Biochemist: The target is a glycolipid transfer protein domain-containing protein from Streptophyta: MAEEPSVFGPTLGILAHVRGENNNLLTEPFLDVCRSMLPVVDKFGSSMALVKSDVGGNIGRLDAKYATDTTSYYLLYDIVRKEVADKTAKNSNSCTNGLLWLTRAMDFLVELFRNLLVHPDWTMSQASNEAYAGTLKKWHGWMASAAFTVAMKLVPDRKKFYELLGGGNLNTDIETFVTTFAPILQENHNFLKSVGMDDLKAS

The starting nanobody is: QVQLVESGGGLVQSGDSLRLSCTASGRLAENFVLGWYRQAPGKRRELVADISYEGITNYADSVKGRFTISRDNTKDTVYLQMNSLKPEDTAVYYCNARNILSGFKYWGKGTQVTVSS

Modelled complex:
Amino acid sequence: MAEEPSVFGPTLGILAHVRGENNNLLTEPFLDVCRSMLPVVDKFGSSMALVKSDVGGNIGRLDAKYATDTTSYYLLYDIVRKEVADKTAKNSNSCTNGLLWLTRAMDFLVELFRNLLVHPDWTMSQASNEAYAGTLKKWHGWMASAAFTVAMKLVPDRKKFYELLGGGNLNTDIETFVTTFAPILQENHNFLKSVGMDDLKAS
Amino acid sequence: QVQLVESGGGLVQSGDSLRLSCTASGRLAENFVLGWYRQAPGKRRELVADISYEGITNYADSVKGRFTISRDNTKDTVYLQMNSLKPEDTAVYYCNARNILSGFKYWGKGTQVTVSS
Repeated sequence: MAEEPSVFGPTLGILAHVRGENNNLLTEPFLDVCRSMLPVVDKFGSSMALVKSDVGGNIGRLDAKYATDTTSYYLLYDIVRKEVADKTAKNSNSCTNGLLWLTRAMDFLVELFRNLLVHPDWTMSQASNEAYAGTLKKWHGWMASAAFTVAMKLVPDRKKFYELLGGGNLNTDIETFVTTFAPILQENHNFLKSVGMDDLKAS
Repeated sequence: QVQLVESGGGLVQSGDSLRLSCTASGRLAENFVLGWYRQAPGKRRELVADISYEGITNYADSVKGRFTISRDNTKDTVYLQMNSLKPEDTAVYYCNARNILSGFKYWGKGTQVTVSS
């Protein structure tokens, strides 16, 4: 027992298996990765309650669709292809919209953790605000931006946050998470762009 | 699953008041803006008013000063007090809950408001 697992252990384990034959992203493992991030988000406390609620809702929307036909929706992007074919992908309650916003929320988390690695001298508030500015802010209206500004003042102290994440190999786990998950998220964006669905705004 | 149920619509005369209410059948997260939209025959659905969890309000110009929106977060309920009603206010009024982060929305089935001259 030379090293204790970090809070990222489950996420990294699932990330190893998100692709099936032909390197396609699989619905269930992808959603499991996103779901496994909810305990990590909890370590931010109330500052990330909005993110947790949004992520949970989008996971639930996709998971419900997957459950209706686990064979037809085995591949993640087949959910989107079905909605594009049915001309329902642009509906506000679509699974395509759910995947877009789930991907954007994960972009925010990836960038936040990247900031913590790259800028050891940044506060949690600075790391969070820079991540928001670089990812979600352009898609949000002023109400969401104002809510994030207020919420990010409530992020925990950096030292305390690292204690809550645990594990003796934490920075290595964070680096693996960032470098492994970021390309998957970019792949989602490339796919969504190819079907005209990567540019929706919240308002 | 959350359902929004409107009440309080009806037929009134010009100058009258009505109070609409809308209750969610489940808890809404803090990131939902609650609001009212309306759709008159042959017209597009338009925003009337909305209110954030923190109480920040926004009104369409056509109703400013006459309508007041409020919410009770403990009951997941939003209200629209409509004063000095005009025939132009005749429409189906829809309750809306909108996730400010992802834009996901819940809609009520609507309640008719008719203002006779």

Structural biologist: Every structure and binding outcome here comes from computation rather than experiment.

Biochemist: The first trial is L101E, numbering sequentially along each chain. In CDR3, Leu101 packs against the target's Leu50, Asp54, His140 and Phe148, with a backbone hydrogen bond to His140. Would the variant be preferred over the starting baseline?

Structural biologist: No, the baseline is predicted to bind better. The variant has no reliable pose. In this setting, putting a carboxylate among hydrophobic groups and beside the target's Asp54 may be costly.

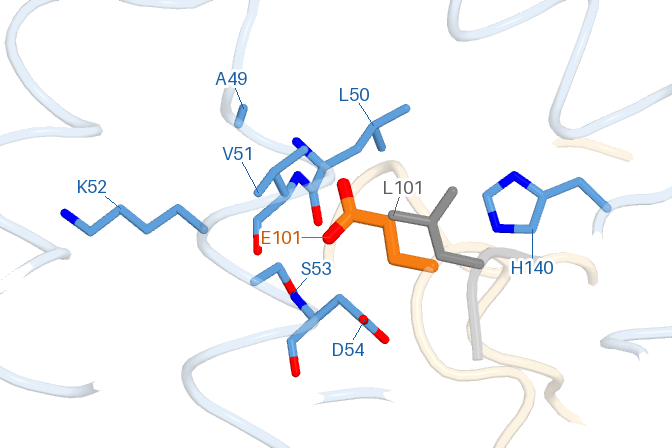
L101E overlaid on the earlier pose near Leu50, Asp54 and His140, with the old side chain gray, the new one orange and target residues blue. Each close-up shows one of several predicted models, with close polar atoms joined by dashes; the description keeps to bonds found in a majority of the models.

Biochemist: I56L/L101E adds a change in CDR2, where Ile56 rests on the target's Trp142. Does this variant hold on more tightly?

Structural biologist: Seemingly not; its predicted grip loosens, and its placement is again uncertain. Leu56 does not compensate for the glutamate here.

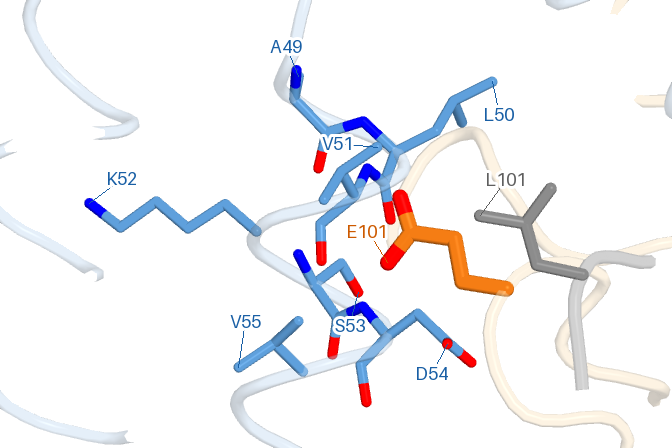
L101E overlaid on the earlier pose near the target's Leu50, Val51 and Asp54.

Biochemist: T57I/L101E pairs the glutamate with a change at CDR2's Thr57, which has no consistent target contact. Would binding be unaffected?

Structural biologist: No, it is predicted to drop. No dependable pose emerges, and the shared L101E is the likely cause.

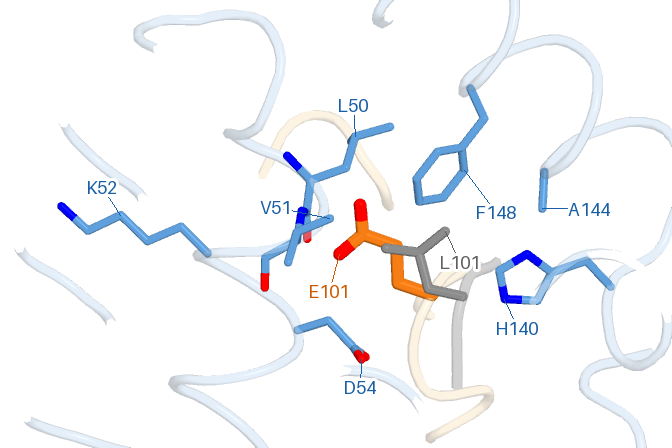
L101E overlaid on the earlier pose near the target's Asp54, His140 and Phe148.

Biochemist: Next is D50A/S102Y. CDR2's Asp50 grazes the target's Met143. CDR3's Ser102 hydrogen-bonds to the target's Asp54, and meets its Trp101 through packing and a backbone hydrogen bond. Would you expect a destabilised complex?

Structural biologist: Yes, the modelled complex is likely destabilised. With two changes and no trustworthy pose, I cannot divide the blame.

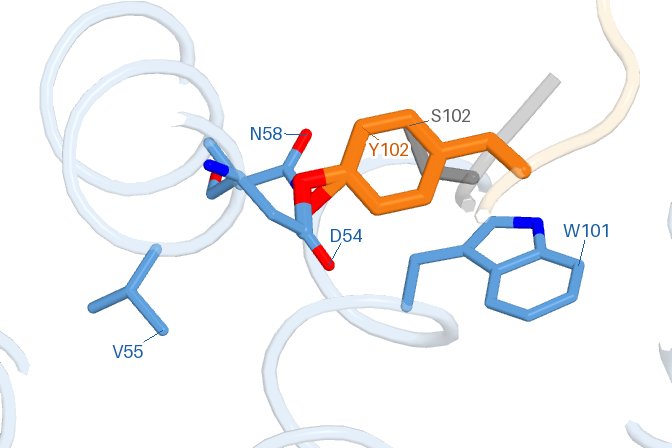
S102Y near the target's Asp54, Asn58 and Trp101.

Biochemist: How would you characterise S102Y alone, replacing that same serine?

Structural biologist: Predicted binding is impaired, again without a settled pose. Tyrosine therefore suffices to do the damage, probably because its ring is too bulky beside the target's Trp101.

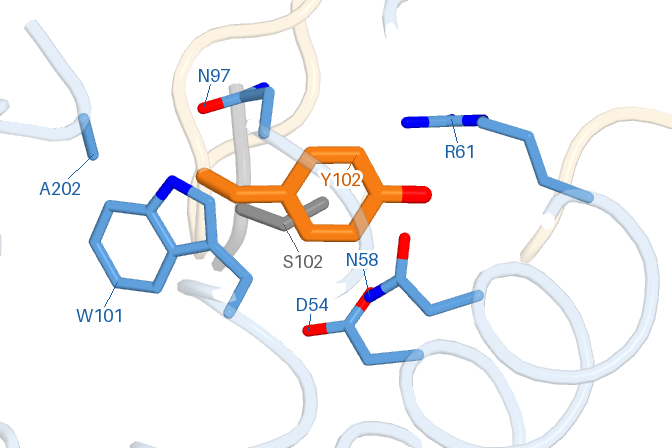
S102Y near the target's Asp54, Arg61 and Trp101.

Biochemist: L101Q/S102F replaces both the packed leucine and the hydrogen-bonding serine. Would it be preferred?

Structural biologist: No, the baseline has better predicted binding, and the variant cannot be placed with confidence. Phenylalanine may crowd the site as tyrosine seems to, though the glutamine could also contribute.

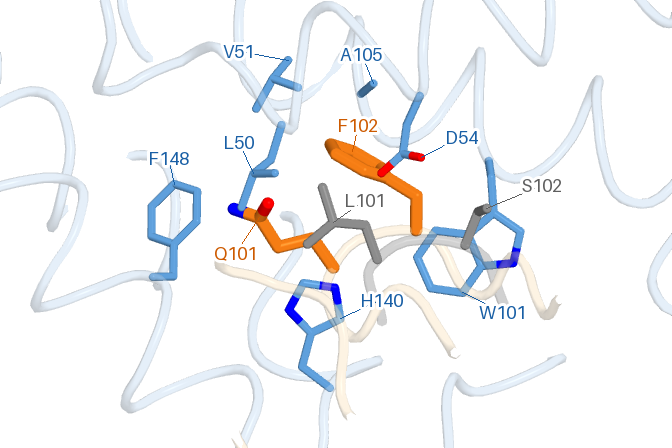
L101Q/S102F near the target's Asp54, Trp101 and His140.

Biochemist: In CDR1, Ala29 just brushes the target's Ser53. Does A29N hold on more tightly?

Structural biologist: Seemingly not; its predicted grip stays similar. Asn29 packs against Ser53 and hydrogen-bonds to it, and the binder's Asn31 gains a hydrogen bond to the backbone of the target's Leu50. However, the binder's Asn99 loses its bond to the target's Asp54, so the effects may cancel. The baseline stays.

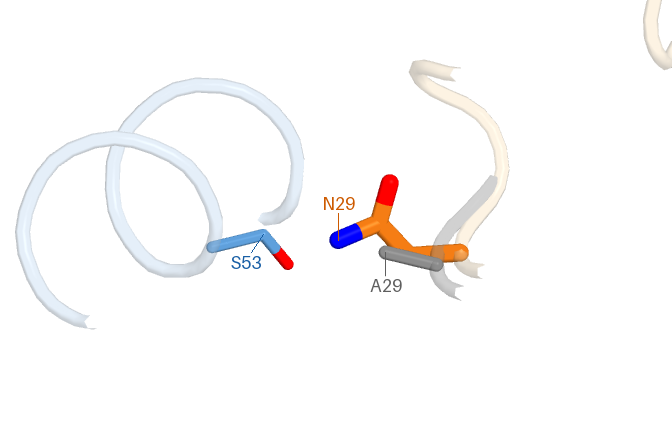
A29N beside the target's Ser53.

Biochemist: L101Y puts an aromatic ring where leucine contacts the target's Leu50, Asp54, His140 and Phe148. Is binding unaffected?

Structural biologist: No, it is expected to drop, and the pose is unresolved. The pocket may not accommodate a long, rigid side chain tipped with a hydroxyl.

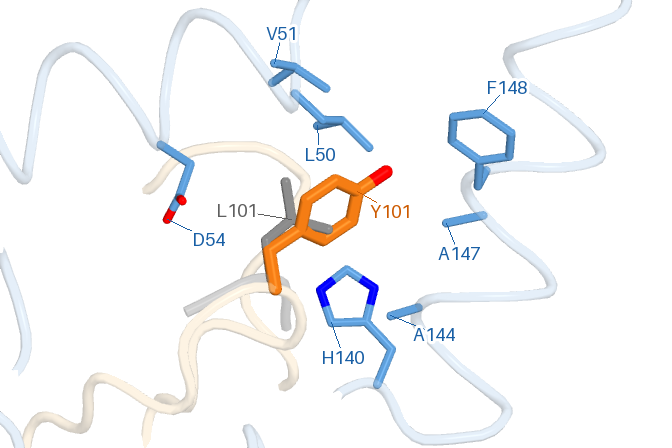
L101Y near the target's Leu50, His140 and Phe148.

Biochemist: D50V/L101F changes that leucine together with the aspartate at the edge of the target's Met143. Would it destabilise the complex?

Structural biologist: No, computed stability stays about the same. Val50 packs on Met143, while Phe101 keeps leucine's contacts and adds the target's Val51, Trp101 and Leu136. A ring can evidently fit, at least alongside Val50, which points to tyrosine's hydroxyl as the earlier problem. The extra contacts bring no clear gain, so neither change is kept.

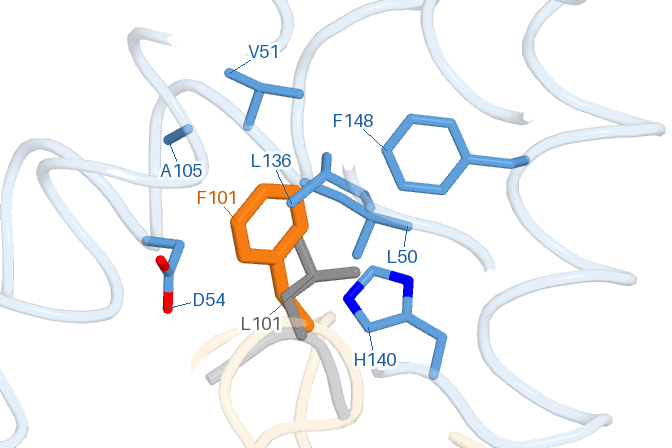
L101F near the target's Val51, Leu136 and Phe148.

Biochemist: CDR1's Asn31 lies against the target's Leu50. What is the outcome of N31Y?

Structural biologist: Impaired binding is predicted, with no convincing pose. Tyrosine may be too large to sit against that helix.

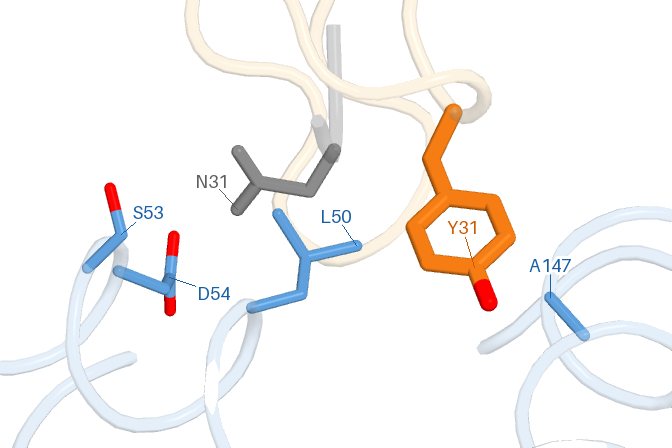
N31Y near the target's Leu50, Ser53 and Asp54.

Biochemist: S102G removes the side chain that bonds to the target's Asp54 and packs on its Trp101. Would this variant be preferred?

Structural biologist: Yes, it is predicted to bind better and becomes the baseline. Gly102 retains only the backbone hydrogen bond to Trp101, and the binder's Phe104 trades contact with the target's Asn93 for Gly57. Those contacts do not explain the gain; glycine may let this version of the loop settle more comfortably.

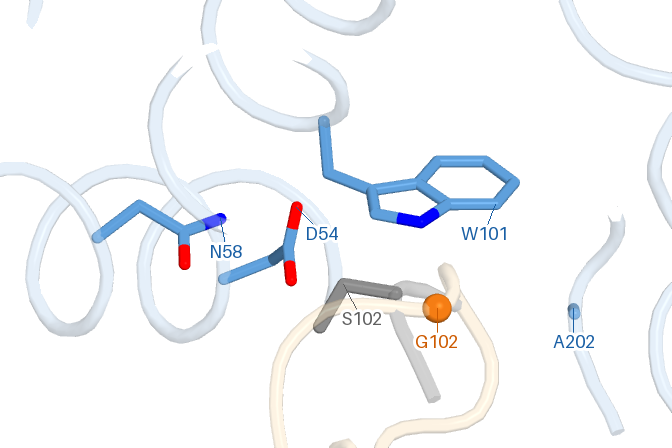
S102G near the target's Asp54 and Trp101.

Biochemist: I56L/L101E now comes on the Gly102 baseline, where Ile56 packs on the target's Met143, and Leu101 on its Val51, Asp54 and His140. Does the variant hold on more tightly?

Structural biologist: Seemingly yes, in the prediction, and both changes carry forward. Leu56 stays on Met143. Glu101 hydrogen-bonds to His140 and packs against it and the target's Asp54, Trp101 and Phe148, despite sharing Asp54's negative charge.

Elsewhere, the binder's Ser52 reaches Met143, its Asn58 reaches Trp142, and its Lys105 forms a backbone hydrogen bond to Asn93. Its Asn31 leaves the target's Leu50, and Gly102 loses its bond to Trp101. Neither change can take sole credit. Only Gly102 distinguishes this from the earlier trial of the pair, so it may allow a seating that accommodates glutamate.

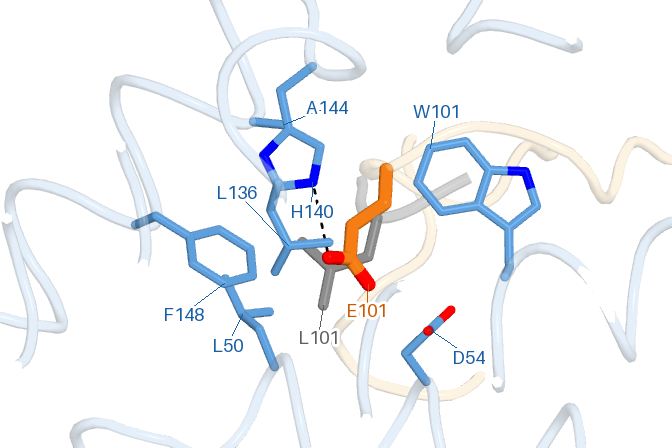
L101E near the target's Asp54, Trp101, His140 and Phe148.

Biochemist: CDR2's Asn58 now rests on the target's Trp142. Would N58D leave binding unaffected?

Structural biologist: No, predicted binding rises, making this the baseline. Asp58 packs on the same tryptophan. With shape nearly unchanged, charge may matter, but the contacts reveal no reason.

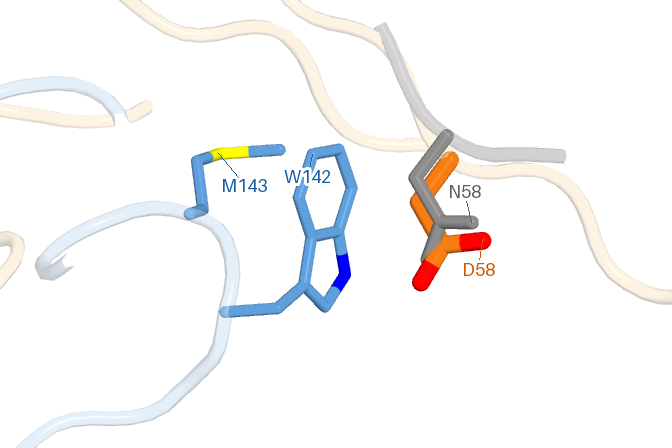
N58D near the target's Trp142 and Met143.

Biochemist: In V33E/D50S, CDR1's Val33 packs on the target's Met143, which Asp50 touches only lightly. Would you expect destabilisation?

Structural biologist: Yes, the modelled complex is greatly destabilised and has no reliable pose. Replacing valine with a charged group against methionine plausibly spoils a hydrophobic contact, although Ser50's part cannot be separated out.

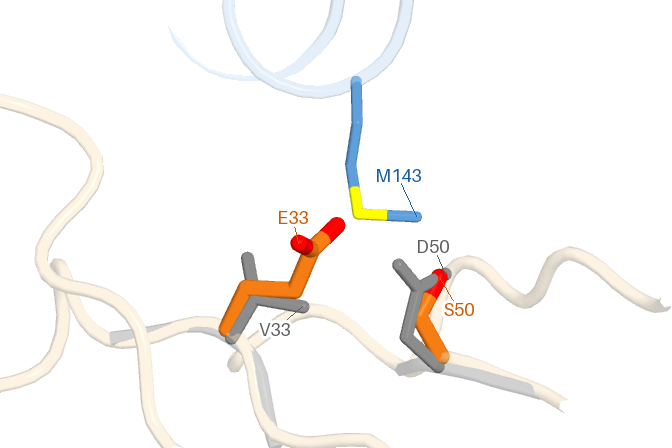
V33E/D50S overlaid on the earlier pose beside the target's Met143.

Biochemist: CDR1's Glu30 skims the target's Ala49, Leu50 and Ser53. How would you characterise E30V?

Structural biologist: Predicted binding improves, and the change is kept. Val30 packs on Ala49 and Leu50. A compact nonpolar side chain probably suits that patch of helix better than a carboxylate, which prefers water.

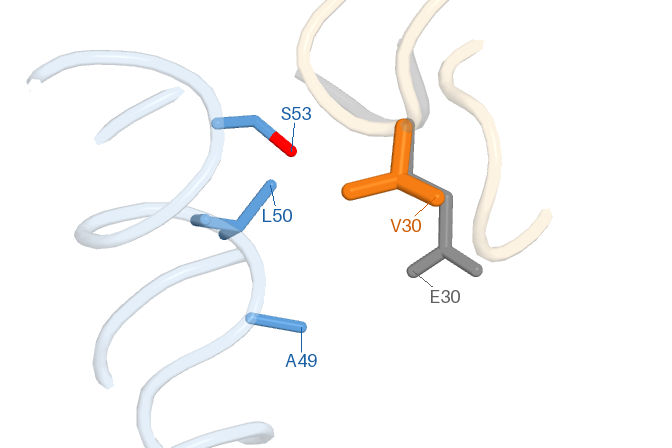
E30V near the target's Ala49, Leu50 and Ser53.

Biochemist: Next is E54R/F104L. CDR2's Glu54 makes slight contact with the target's Leu50 and Ala147, while CDR3's Phe104 packs on its Arg61 and Asn93. Would the variant be preferred?

Structural biologist: No, the baseline is predicted to bind better. Arg54 only grazes the target's Val150. Leu104 keeps Asn93 and makes a backbone-to-backbone hydrogen bond with the target's Ser92, but loses Arg61. An aromatic face suits arginine, so losing it may hurt, though the charge reversal could too.

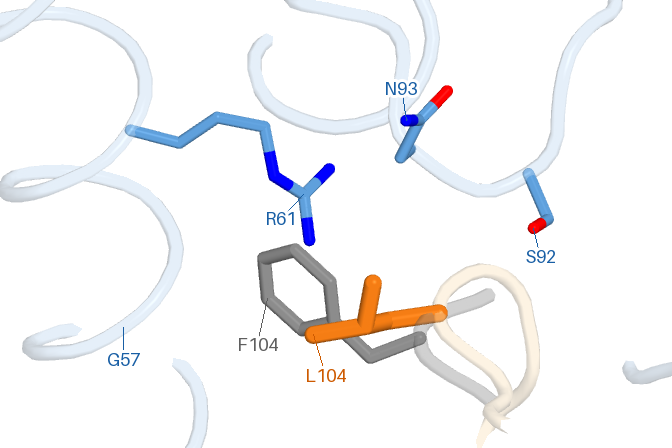
F104L near the target's Arg61, Ser92 and Asn93.

Biochemist: In T57I/G102S, Thr57 lies at the fringe of the target's Trp142 and Met143, and Gly102 now just brushes its Ala202. Does this variant hold on more tightly?

Structural biologist: Seemingly yes; the predicted gain makes it the baseline. Ile57 remains marginal, while Ser102 packs on the target's Trp101 and makes a backbone hydrogen bond to its Asn97, rather than Trp101 as originally. Serine may suit the altered interface, and it now coexists with Glu101, but its contribution is not isolated from isoleucine's.

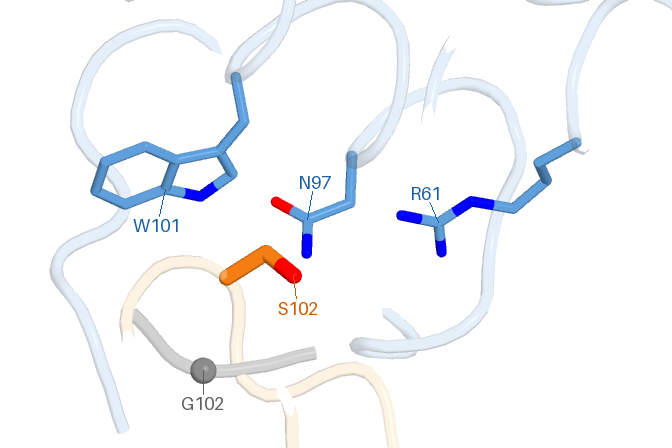
G102S near the target's Arg61, Asn97 and Trp101.

Biochemist: CDR3's Asn99 hydrogen-bonds to the target's Asp54. Would N99S leave binding unaffected?

Structural biologist: No, binding is predicted to rise, and the change is kept. Ser99 hardly reaches Asp54, while the binder's Glu101 gains packing there and loses both its packing and hydrogen bond with the target's His140. The smaller residue may give the loop room, but the contacts do not account for the improvement.

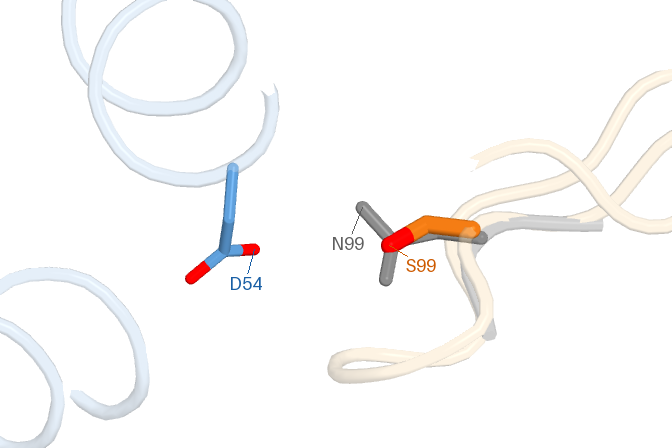
N99S beside the target's Asp54.

Biochemist: Which design comes out best overall?

Structural biologist: The one carrying E30V/I56L/T57I/N58D/N99S/L101E, with serine restored at 102. It has a confidently modelled interface and is predicted to bind far better than the start.

Its sequence is: QVQLVESGGGLVQSGDSLRLSCTASGRLAVNFVLGWYRQAPGKRRELVADISYEGLIDYADSVKGRFTISRDNTKDTVYLQMNSLKPEDTAVYYCNARSIESGFKYWGKGTQVTVSS

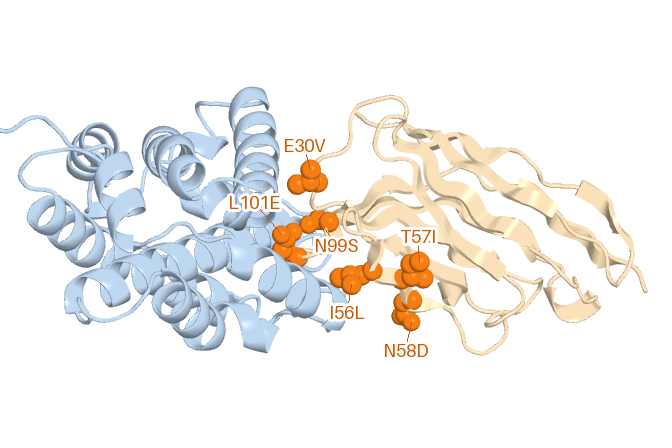
The final complex, with the target pale blue, the binder pale orange and side chains that differ from the start as orange spheres.

Biochemist: What does this target want from a binder?

Structural biologist: The predictions favor nonpolar side chains around the target's Met143, supplied by the binder's Val33, Leu56 and Ile100, with Ser52 alongside and Asp58 on the neighbouring Trp142. They also favor compact CDR1 residues, with Val30 on the target's Ala49 and Asn31 on its Ser53.

In CDR3, they favor small residues at 99 and 102, and probably an aromatic at 104 against the target's Arg61. The binder's Ser102, Gly103 and Lys105 use backbone hydrogen bonds to the target's Asn97, Ser92 and Asn93, respectively. Position 101 depends on context: leucine suits the starting loop, whereas glutamate, against the target's Asp54 and Trp101, is favored only with accompanying changes.

The predictions argue against aromatics at binder position 102, tyrosine at 31 or 101, and probably a charge at 33. Extra contacts alone are a poor guide, since a smaller side chain that gives up a hydrogen bond can still improve predicted binding.